# Notes on a nanobody facing a HicB antitoxin

The target was a HicB family antitoxin from a toxin-antitoxin system of the Terrabacteria group; the chain used may be only one domain of it. HicB proteins typically neutralize a partner toxin, HicA.

Target sequence: MPKTLEQYLALPYRLEITPSEHGGFVVRYPELLGCVTQVERMEDAIPMAREILTGWLEIALEDGMDIPVPRSIDSYSGKFIIRMPKSLHRDLAERAEVEGMSLNHYAVSVLAATTPRHTGA

The binder was a nanobody, numbered sequentially along the chain shown.

Starting binder sequence: QVKLEESGGGSVQTGGSLRLTCAASGRTFRRYAVGWFRQAPGKEREFVSGIIPFRGRTGYADSVKGRFTISRDNAKNTVDLQMNSLKPEDTAIYYCAAVLLFYIATESDGYDYWGQGTQVTVSS

Predicted starting complex, target first:
């Protein structure tokens, strides 16, 4: 079932407000291509954000475009499969045993230690 | 890729009217902000009017407010500039420009696509 304008407006699209190099602020919804504007004063940013989001969504619905939905952490299962050389698999398993962890637990700890907190931002 | 073409220019006496049309081919205008600019001999290209996507806000240079009206026709894939009460100082080459944003830039570098221009001459 396609969503209505009101249903899309209720979704938690990410809003970015950044200072412009030449004064004022750029207001954008990065998940929606071209949903960008500028304002001179910060107090105008939120009203203008509402206006451009509404306008963007109205055009997209009227044109029958595929509208991106915001991604949230709940959309990730927390599971995926890694294919690796047998020697790496053995090394991870042996290291996990030395550390007193399951292979999965050890692999998670290594990935967490080397992954930036906001990858993709 | 958007390809723009202006039409409707010509000569008119002071107080007359002209309607300029900017037509797009290759892609629809409805997602683009569109601006009209003009360049008189010996002067810099200057902002005249703009309209954001959909039925959004319009903007006008102070020198044309109340005399010029910008409008969008999505069915024809055009943006028009109705110019009334024309003055000799309105004489210029008029250009339409487009950008994929919800913002009316008043500087020419804020636009990605440009037409070839159409001459408007207003005699006294």
């Amino acid at each position: 079932m396609p969503k209505t304008l009101e249903q899309y407006l209720a979704l938690p699209y990410r809003l970015e407000i950044t200072p412009s190099e030449h004064g004022g602020f750029v207001v954008r919804y990065p998940e929606l291509l071209g949903c960008v504007t500028q304002v001179e004063r910060m107090e105008d940013a939120i009203p203008m954000a509402r206006e451009i989001l509404t306008g963007w969504l109205e055009i997209a619905l009227e044109d029958g475009m595929d509208i991106p939905v915001p991604r949230s952490i709940d959309s990730y299962s927390g599971k995926f499969i890694i294919r690796m050389p047998k020697s790496l698999h053995r090394d991870l398993a042996e290291r996990a045993e030395v550390e007193g962890m399951s292979l999965n637990h050890y692999a998670v700890s290594v990935l967490a230690a080397t992954t930036p907190r906001h990858t993709g931002a | 890729q958007v390809k723009l073409e202006e039409s409707g220019g010509g000569s008119v006496q002071t107080g007359g009217s002209l309607r300029l049309t900017c037509a797009a081919s290759g892609r629809t205008f409805r997602r683009y902000a569109v601006g009209w600019f003009r360049q008189a001999p010996g002067k810099e290209r200057e902002f005249v009017s703009g309209i954001i996507p959909f039925r959004g806000r319009t903007g006008y240079a102070d020198s044309v407010k109340g005399r010029f009206t910008i409008s969008r026709d999505n069915a024809k894939n055009t943006v028009d500039l109705q110019m009334n009460s024309l003055k000799p100082e309105d004489t210029a080459i008029y250009y339409c420009a487009a950008v994929l944003l919800f913002y009316i830039a008043t500087e020419s570098d804020g636009y990605d696509y440009w037409g070839q221009g159409t001459q408007v001459t207003v005699s006294s």

Everything reported here, structures and outcomes alike, was computed by models and not measured at the bench.

The site posed a mixed chemical problem. Its helices carried acids (E51, E58, E62, D63) beside greasy or aromatic residues (I52, W56, I59), while a strand (V36, T37, Q38) offered backbone for pairing. A binder had to satisfy charge, bury hydrophobic surface and match the strand at once. In the starting model, CDR1 and CDR2 brought arginines to the acids, and CDR3 laid F102 against I52, G55 and W56.

## CDR1 and the F102 contact

Trial 1 combined R31K and F54R. The binder's R31 had hydrogen-bonded through its side chain to the backbone of the target's L33 and rested on M65; F54, in CDR2, only grazed E58 and I59. Carrying both substitutions, the binder was predicted to attach less firmly, and the starting design remained the current lead. The model gave no trustworthy placement for either new side chain. Lysine keeps the charge of arginine but has fewer hydrogen-bonding groups, which may have mattered at 31; the pair cannot be separated.

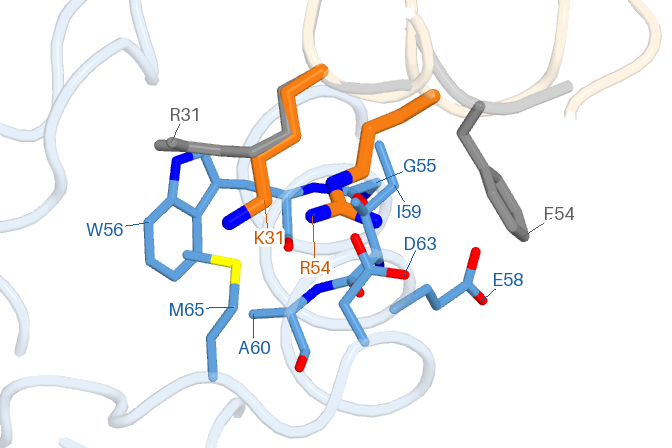
R31K and F54R laid onto the earlier design's pose, near W56, E58, I59 and M65 of the target; old side chains are gray, new ones orange and target residues blue. These views use one predicted model apiece and draw its polar contacts as dashes; some don't hold up in repeat predictions, and the text doesn't count them.

Trial 2 changed three positions: R30S, F54D and Y103E. R30 had formed salt bridges with the target's E62 and D63, F54 had made its slight contact with E58 and I59, and Y103 in CDR3 had lain against Q38. The predicted outcome for binding was a decline, so none was carried forward. No new contact could be read with confidence. Together the substitutions removed one positive charge and added two negative ones, a likely handicap against so acidic a surface.

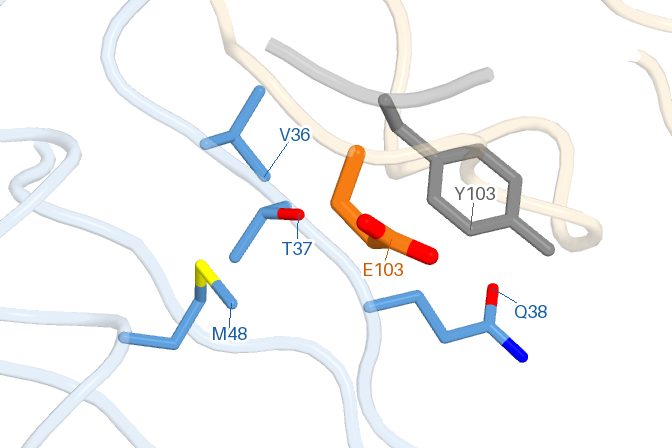
Y103E in CDR3, with V36, T37, Q38 and M48 of the target.

Trial 3 tested R31Y alone, replacing the arginine that held the L33 backbone and covered M65. Introduced into this binder, the substitution was predicted to impair binding, and R31 stayed. Tyrosine's position was not resolved reliably. It can hydrogen-bond, but its rigid ring probably could not stand in for arginine's long, flexible, charged chain.

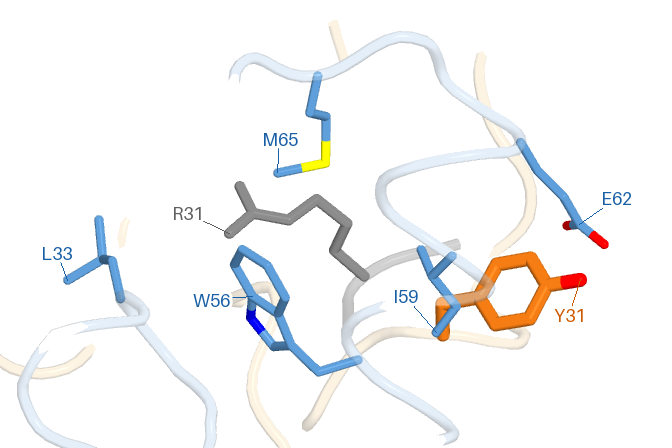
R31Y in CDR1, with L33, W56, I59, E62 and M65 of the target.

Trial 4 tested F102I alone. F102 had packed against I52, G55 and W56, while its backbone paired with that of V36 and hydrogen-bonded to T37. In terms of binding the target, the substitution presumably made the binder inferior to the current lead, which was kept. The variant's contacts were too uncertain to interpret. Isoleucine is greasy but has no aromatic ring, and that loss beside W56 is a plausible reason.

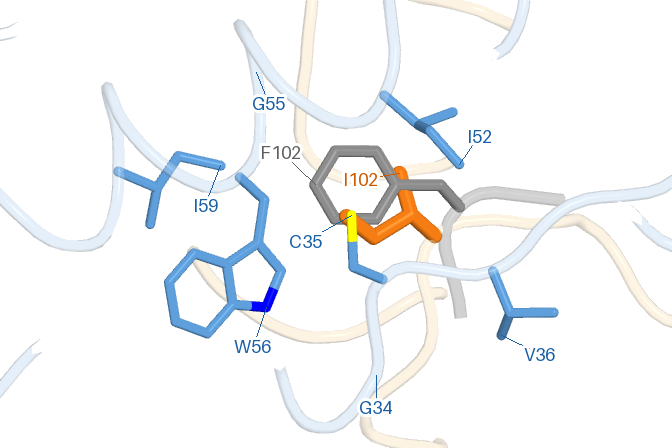
F102I in CDR3, with C35, V36, I52, G55 and W56 of the target.

Trial 5 returned to CDR1 with R31N, again replacing the residue that touched L33 and M65. With this substitution made, predicted binding went down, and the lead did not change. No dependable pose emerged for N31. Asparagine is polar but short and uncharged, so it probably lacked the reach of arginine.

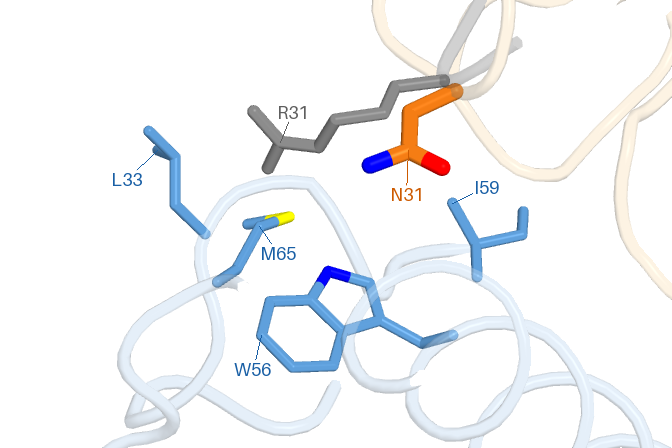
R31N laid onto the earlier design's pose, with L33, W56, I59 and M65 of the target.

Trial 6 paired R30H with F102I. R30 was still bridged to E62 and D63, and F102 still covered I52, G55 and W56. Carrying the pair, the binder was expected to hold the target less firmly, and both original residues were retained. Neither new side chain could be placed with assurance. Histidine is mostly neutral near physiological pH and may have answered the acids poorly, but F102I had already looked unfavorable by itself, so R30H cannot be judged separately.

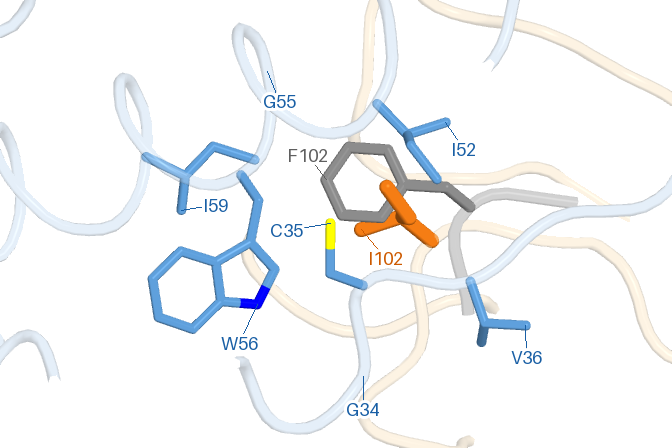
F102I in CDR3, with C35, V36, I52, G55 and W56 of the target.

## Inside the CDR2 loop

Trial 7 made one substitution, I52T, in CDR2. The binder's I52 (not the target's residue of the same number) had no lasting contact with the target. The predicted outcome for binding was a large improvement, and I52T entered the current lead. T52 did not touch the target either. Elsewhere, R30 now also reached I59 and R55 settled against E51. The effect was therefore probably indirect, and the contacts do not show how threonine brought it about.

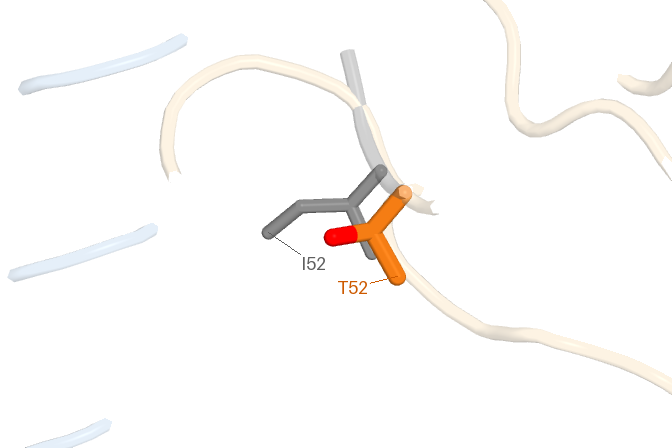
I52T in CDR2, with no target residue close enough to be drawn.

## CDR3 and its neighbours

Trial 8 combined Y103M and G110Y. Y103 lay against the target's Q38; G110, also in CDR3, had no steady contact. Introduced together, these substitutions were predicted to impair binding severely, and the lead stood. The model offered no reliable view of either residue. Methionine is flexible and lacks an aromatic ring, while tyrosine adds considerable bulk at a glycine; either change could have disturbed the loop.

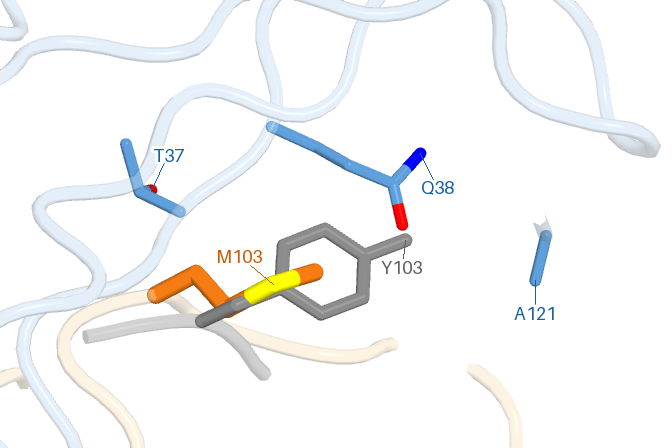
Y103M in CDR3, with T37, Q38 and A121 of the target.

Trial 9 combined R55N and F102W. In the current lead R55 lay along E51, and F102 had added C35 to its contacts with I52, G55 and W56 while keeping its backbone bonds to V36 and T37. In terms of binding, the pair presumably left the binder far inferior to the lead, and it was dropped. Where the new side chains sat remained unclear. Tryptophan preserves aromaticity but is larger than phenylalanine, so crowding is possible, though losing the charge at R55 may have contributed.

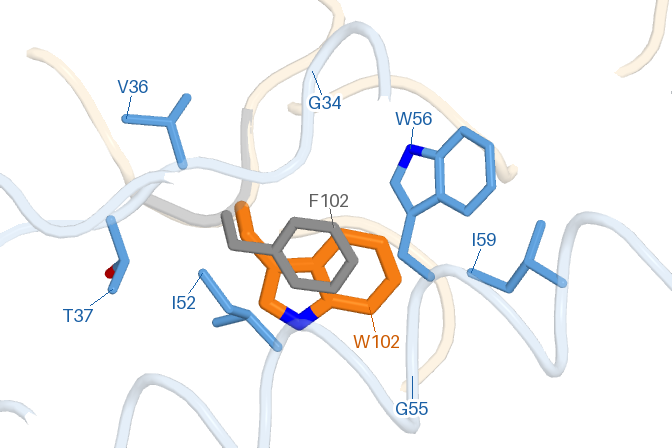
F102W in CDR3, with G34, V36, I52, G55 and W56 of the target.

Trial 10 tested R31Q alone; R31 now packed on I59 and M65. With glutamine there, predicted binding fell sharply, and R31 was kept. No firm contacts could be assigned to Q31. Glutamine is fairly long and polar but uncharged, which suggests that length and polarity were not enough without arginine's charge.

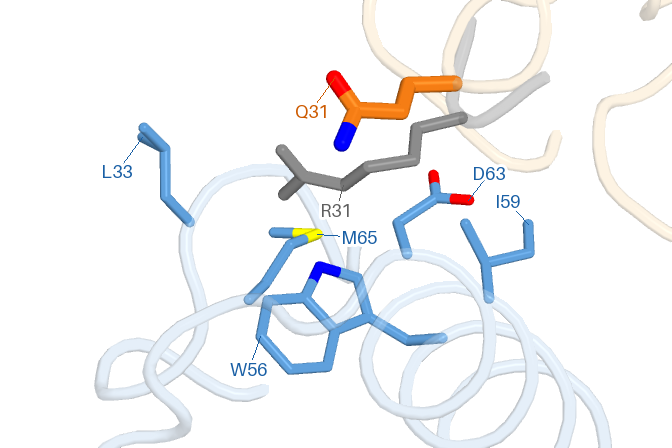
R31Q in CDR1, with L33, W56, I59, D63 and M65 of the target.

Trial 11 combined F102L and Y103K. F102 held the C35, I52, G55 and W56 surface, and Y103 lay on Q38. Carrying both, the binder was predicted to attach far less firmly, and neither was adopted. The resulting interface could not be modelled with confidence. Both substitutions removed an aromatic ring, a shared loss that may explain the decline, though their shares are unknown.

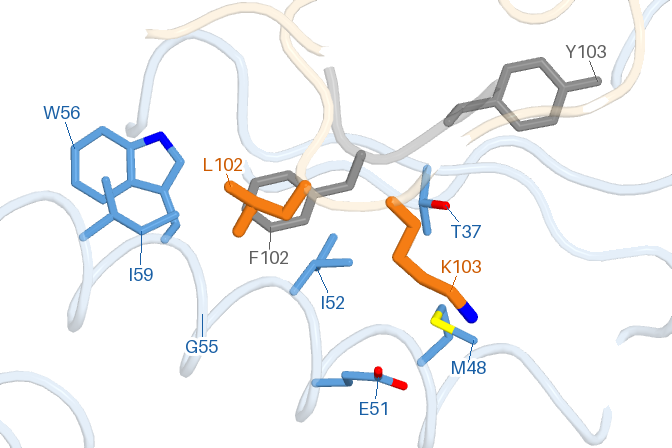
F102L and Y103K in CDR3, with T37, E51, I52, G55 and W56 of the target.

## The CDR2 tip and the CDR3 loop

Trial 12 joined F54Y to L100P. F54 now packed against E51, T54 and G55, and L100 in CDR3 against L33. The predicted outcome was an improvement, and both substitutions joined the current lead. Y54 kept the earlier contacts and added E58, including a hydrogen bond. P100 only brushed G34, while L101 gained a contact there. Tyrosine's hydroxyl probably helped by giving the ring a polar link to E58, although L100P came with it.

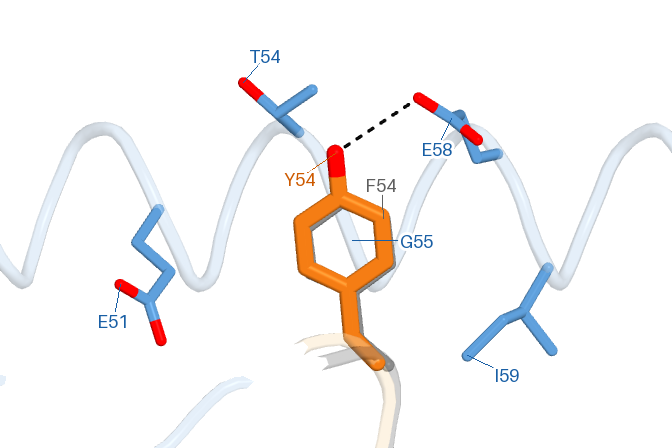
F54Y in CDR2, with E51, T54, G55, E58 and I59 of the target.

Trial 13 changed R30Q, Y54R and F102I. R30 bridged E62 and D63, Y54 covered E51, T54, G55 and E58, and F102 packed on I52, G55 and W56. Introduced together, they were predicted to impair binding greatly, and the lead was unchanged. None of the three could be positioned credibly. Arginine at 54 might have been expected to suit the nearby acids, so charge alone does not explain the result; the loss of two aromatic rings is one possible cause.

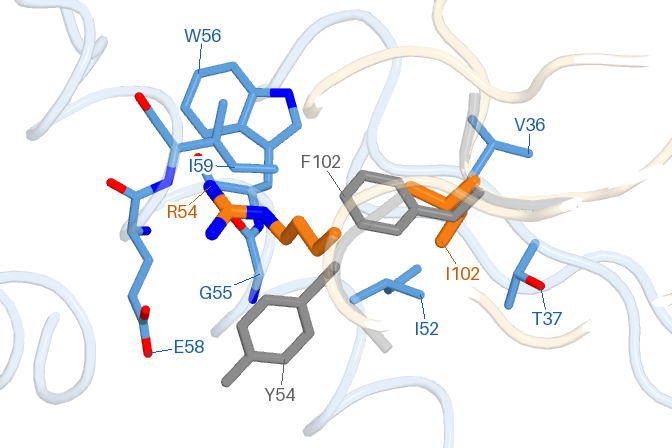
Y54R and F102I laid onto the earlier design's pose, with I52, G55, W56 and E58 of the target.

Trial 14 combined R55K, L101A and Y103F. R55 lay along E51, L101 touched G34 and V36, and Y103 covered T37 and Q38. In terms of binding, the trio presumably made the binder superior to the current lead, and all three were carried forward. K55 kept the E51 contact, A101 retained only faint touches, and F103 gained V36. R57 gave up a contact with M48. Phenylalanine's less polar ring may have suited V36 better, but no single substitution can claim the gain.

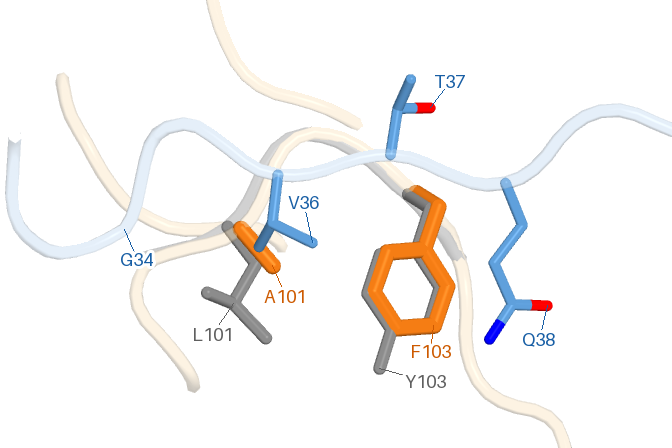
L101A and Y103F in CDR3, with G34, V36, T37 and Q38 of the target.

## CDR2, CDR1 and position 100

Trial 15 tested Y54N alone, replacing the tyrosine that packed on E51, T54, G55 and E58 and hydrogen-bonded to E58. With it in place, predicted binding dropped steeply, and Y54 was retained. N54 made only weak contact with G55 and I59; K55 also came away from E51, and F102 from C35. Asparagine is small and has no ring, so it probably could not cover the same surface.

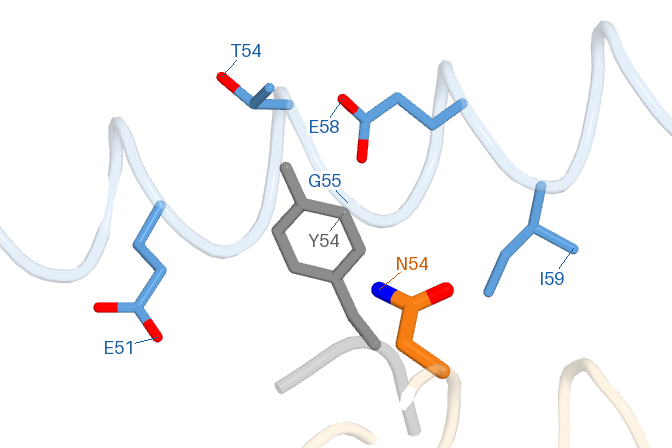
Y54N in CDR2, with E51, T54, G55, E58 and I59 of the target.

Trial 16 combined R30Y, K55R and R57K. R30 bridged E62 and D63, K55 packed on E51, and R57 formed a salt bridge with E51. Carrying all three, the binder was expected to attach far less firmly, so they were not kept. Y30 packed on I59 and D63 and hydrogen-bonded to D63, and K57 preserved its salt bridge. R55, however, had no steady contact, and Y54 lost E51. Replacing a charged arginine with neutral tyrosine probably weakened the hold on the acids, though the effects remain entangled.

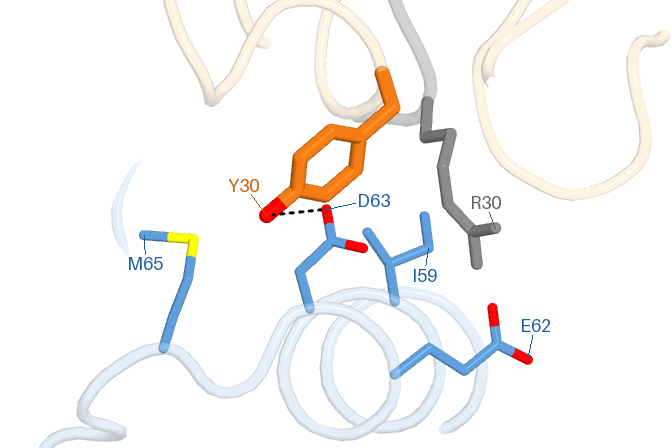
R30Y in CDR1, with I59, E62, D63 and M65 of the target.

Trial 17 tested P100L alone, restoring the starting residue where proline had only skimmed G34 and V36. The predicted outcome was essentially no change, and P100 stayed. L100 packed on L33 and G34, and R30 gained I59, yet these extra contacts brought no predicted advantage. Why they did not is unclear from the model.

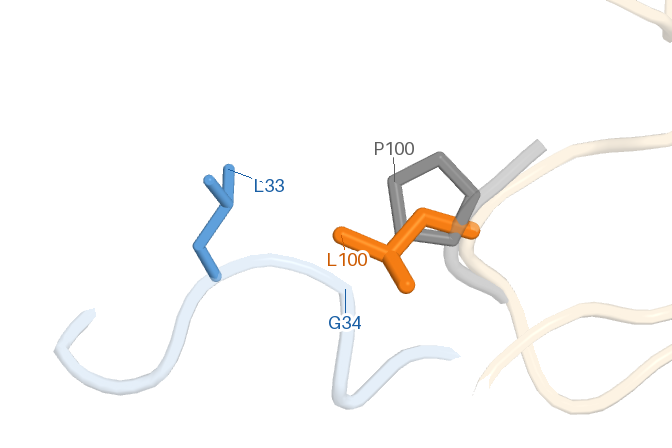
P100L in CDR3, with L33 and G34 of the target.

The overall best was the lead established in trial 14, carrying I52T, F54Y, R55K, L100P, L101A and Y103F. It was predicted to bind far better than the starting design, through a confidently modelled interface.

Final binder sequence: QVKLEESGGGSVQTGGSLRLTCAASGRTFRRYAVGWFRQAPGKEREFVSGITPYKGRTGYADSVKGRFTISRDNAKNTVDLQMNSLKPEDTAIYYCAAVPAFFIATESDGYDYWGQGTQVTVSS

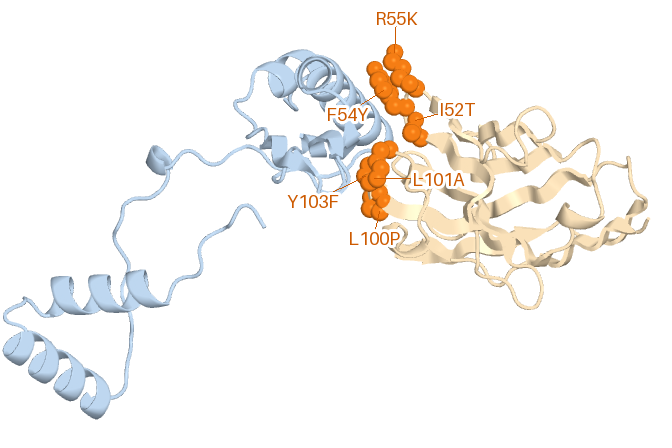
The whole final complex, with the target pale blue, the binder pale orange and the side chains that differ from the start shown as orange spheres.

## What this target wants from a binder

The predictions favor an aromatic side chain of phenylalanine's size at 102, set against C35, I52, G55 and W56 while the backbone pairs with V36. Isoleucine was unfavorable alone; leucine and tryptophan also failed, but only in combinations.

At 31 they favor arginine. Lysine, tyrosine, asparagine and glutamine all fared worse, the last three as single substitutions. Arginine is also the safer choice at 30, facing E62 and D63, although every replacement there came with other changes.

At 54, tyrosine looks best supported: it covers the helix and hydrogen-bonds to E58, and asparagine alone was much worse. A positive charge at 55 and 57 suits E51, with lysine present at 55 in the best design, but neither position was tested alone. At 103, phenylalanine is favored provisionally; glutamate, methionine and lysine appeared only in declining combinations.

Position 100 tolerates proline or leucine equally in the final setting. Threonine at 52 deserves keeping despite touching nothing, a reminder that a loop residue can matter without direct contact. What the predictions advise against is trading away the aromatic rings at 54 and 102 or the arginine at 31, and assuming that more contacts always mean stronger binding.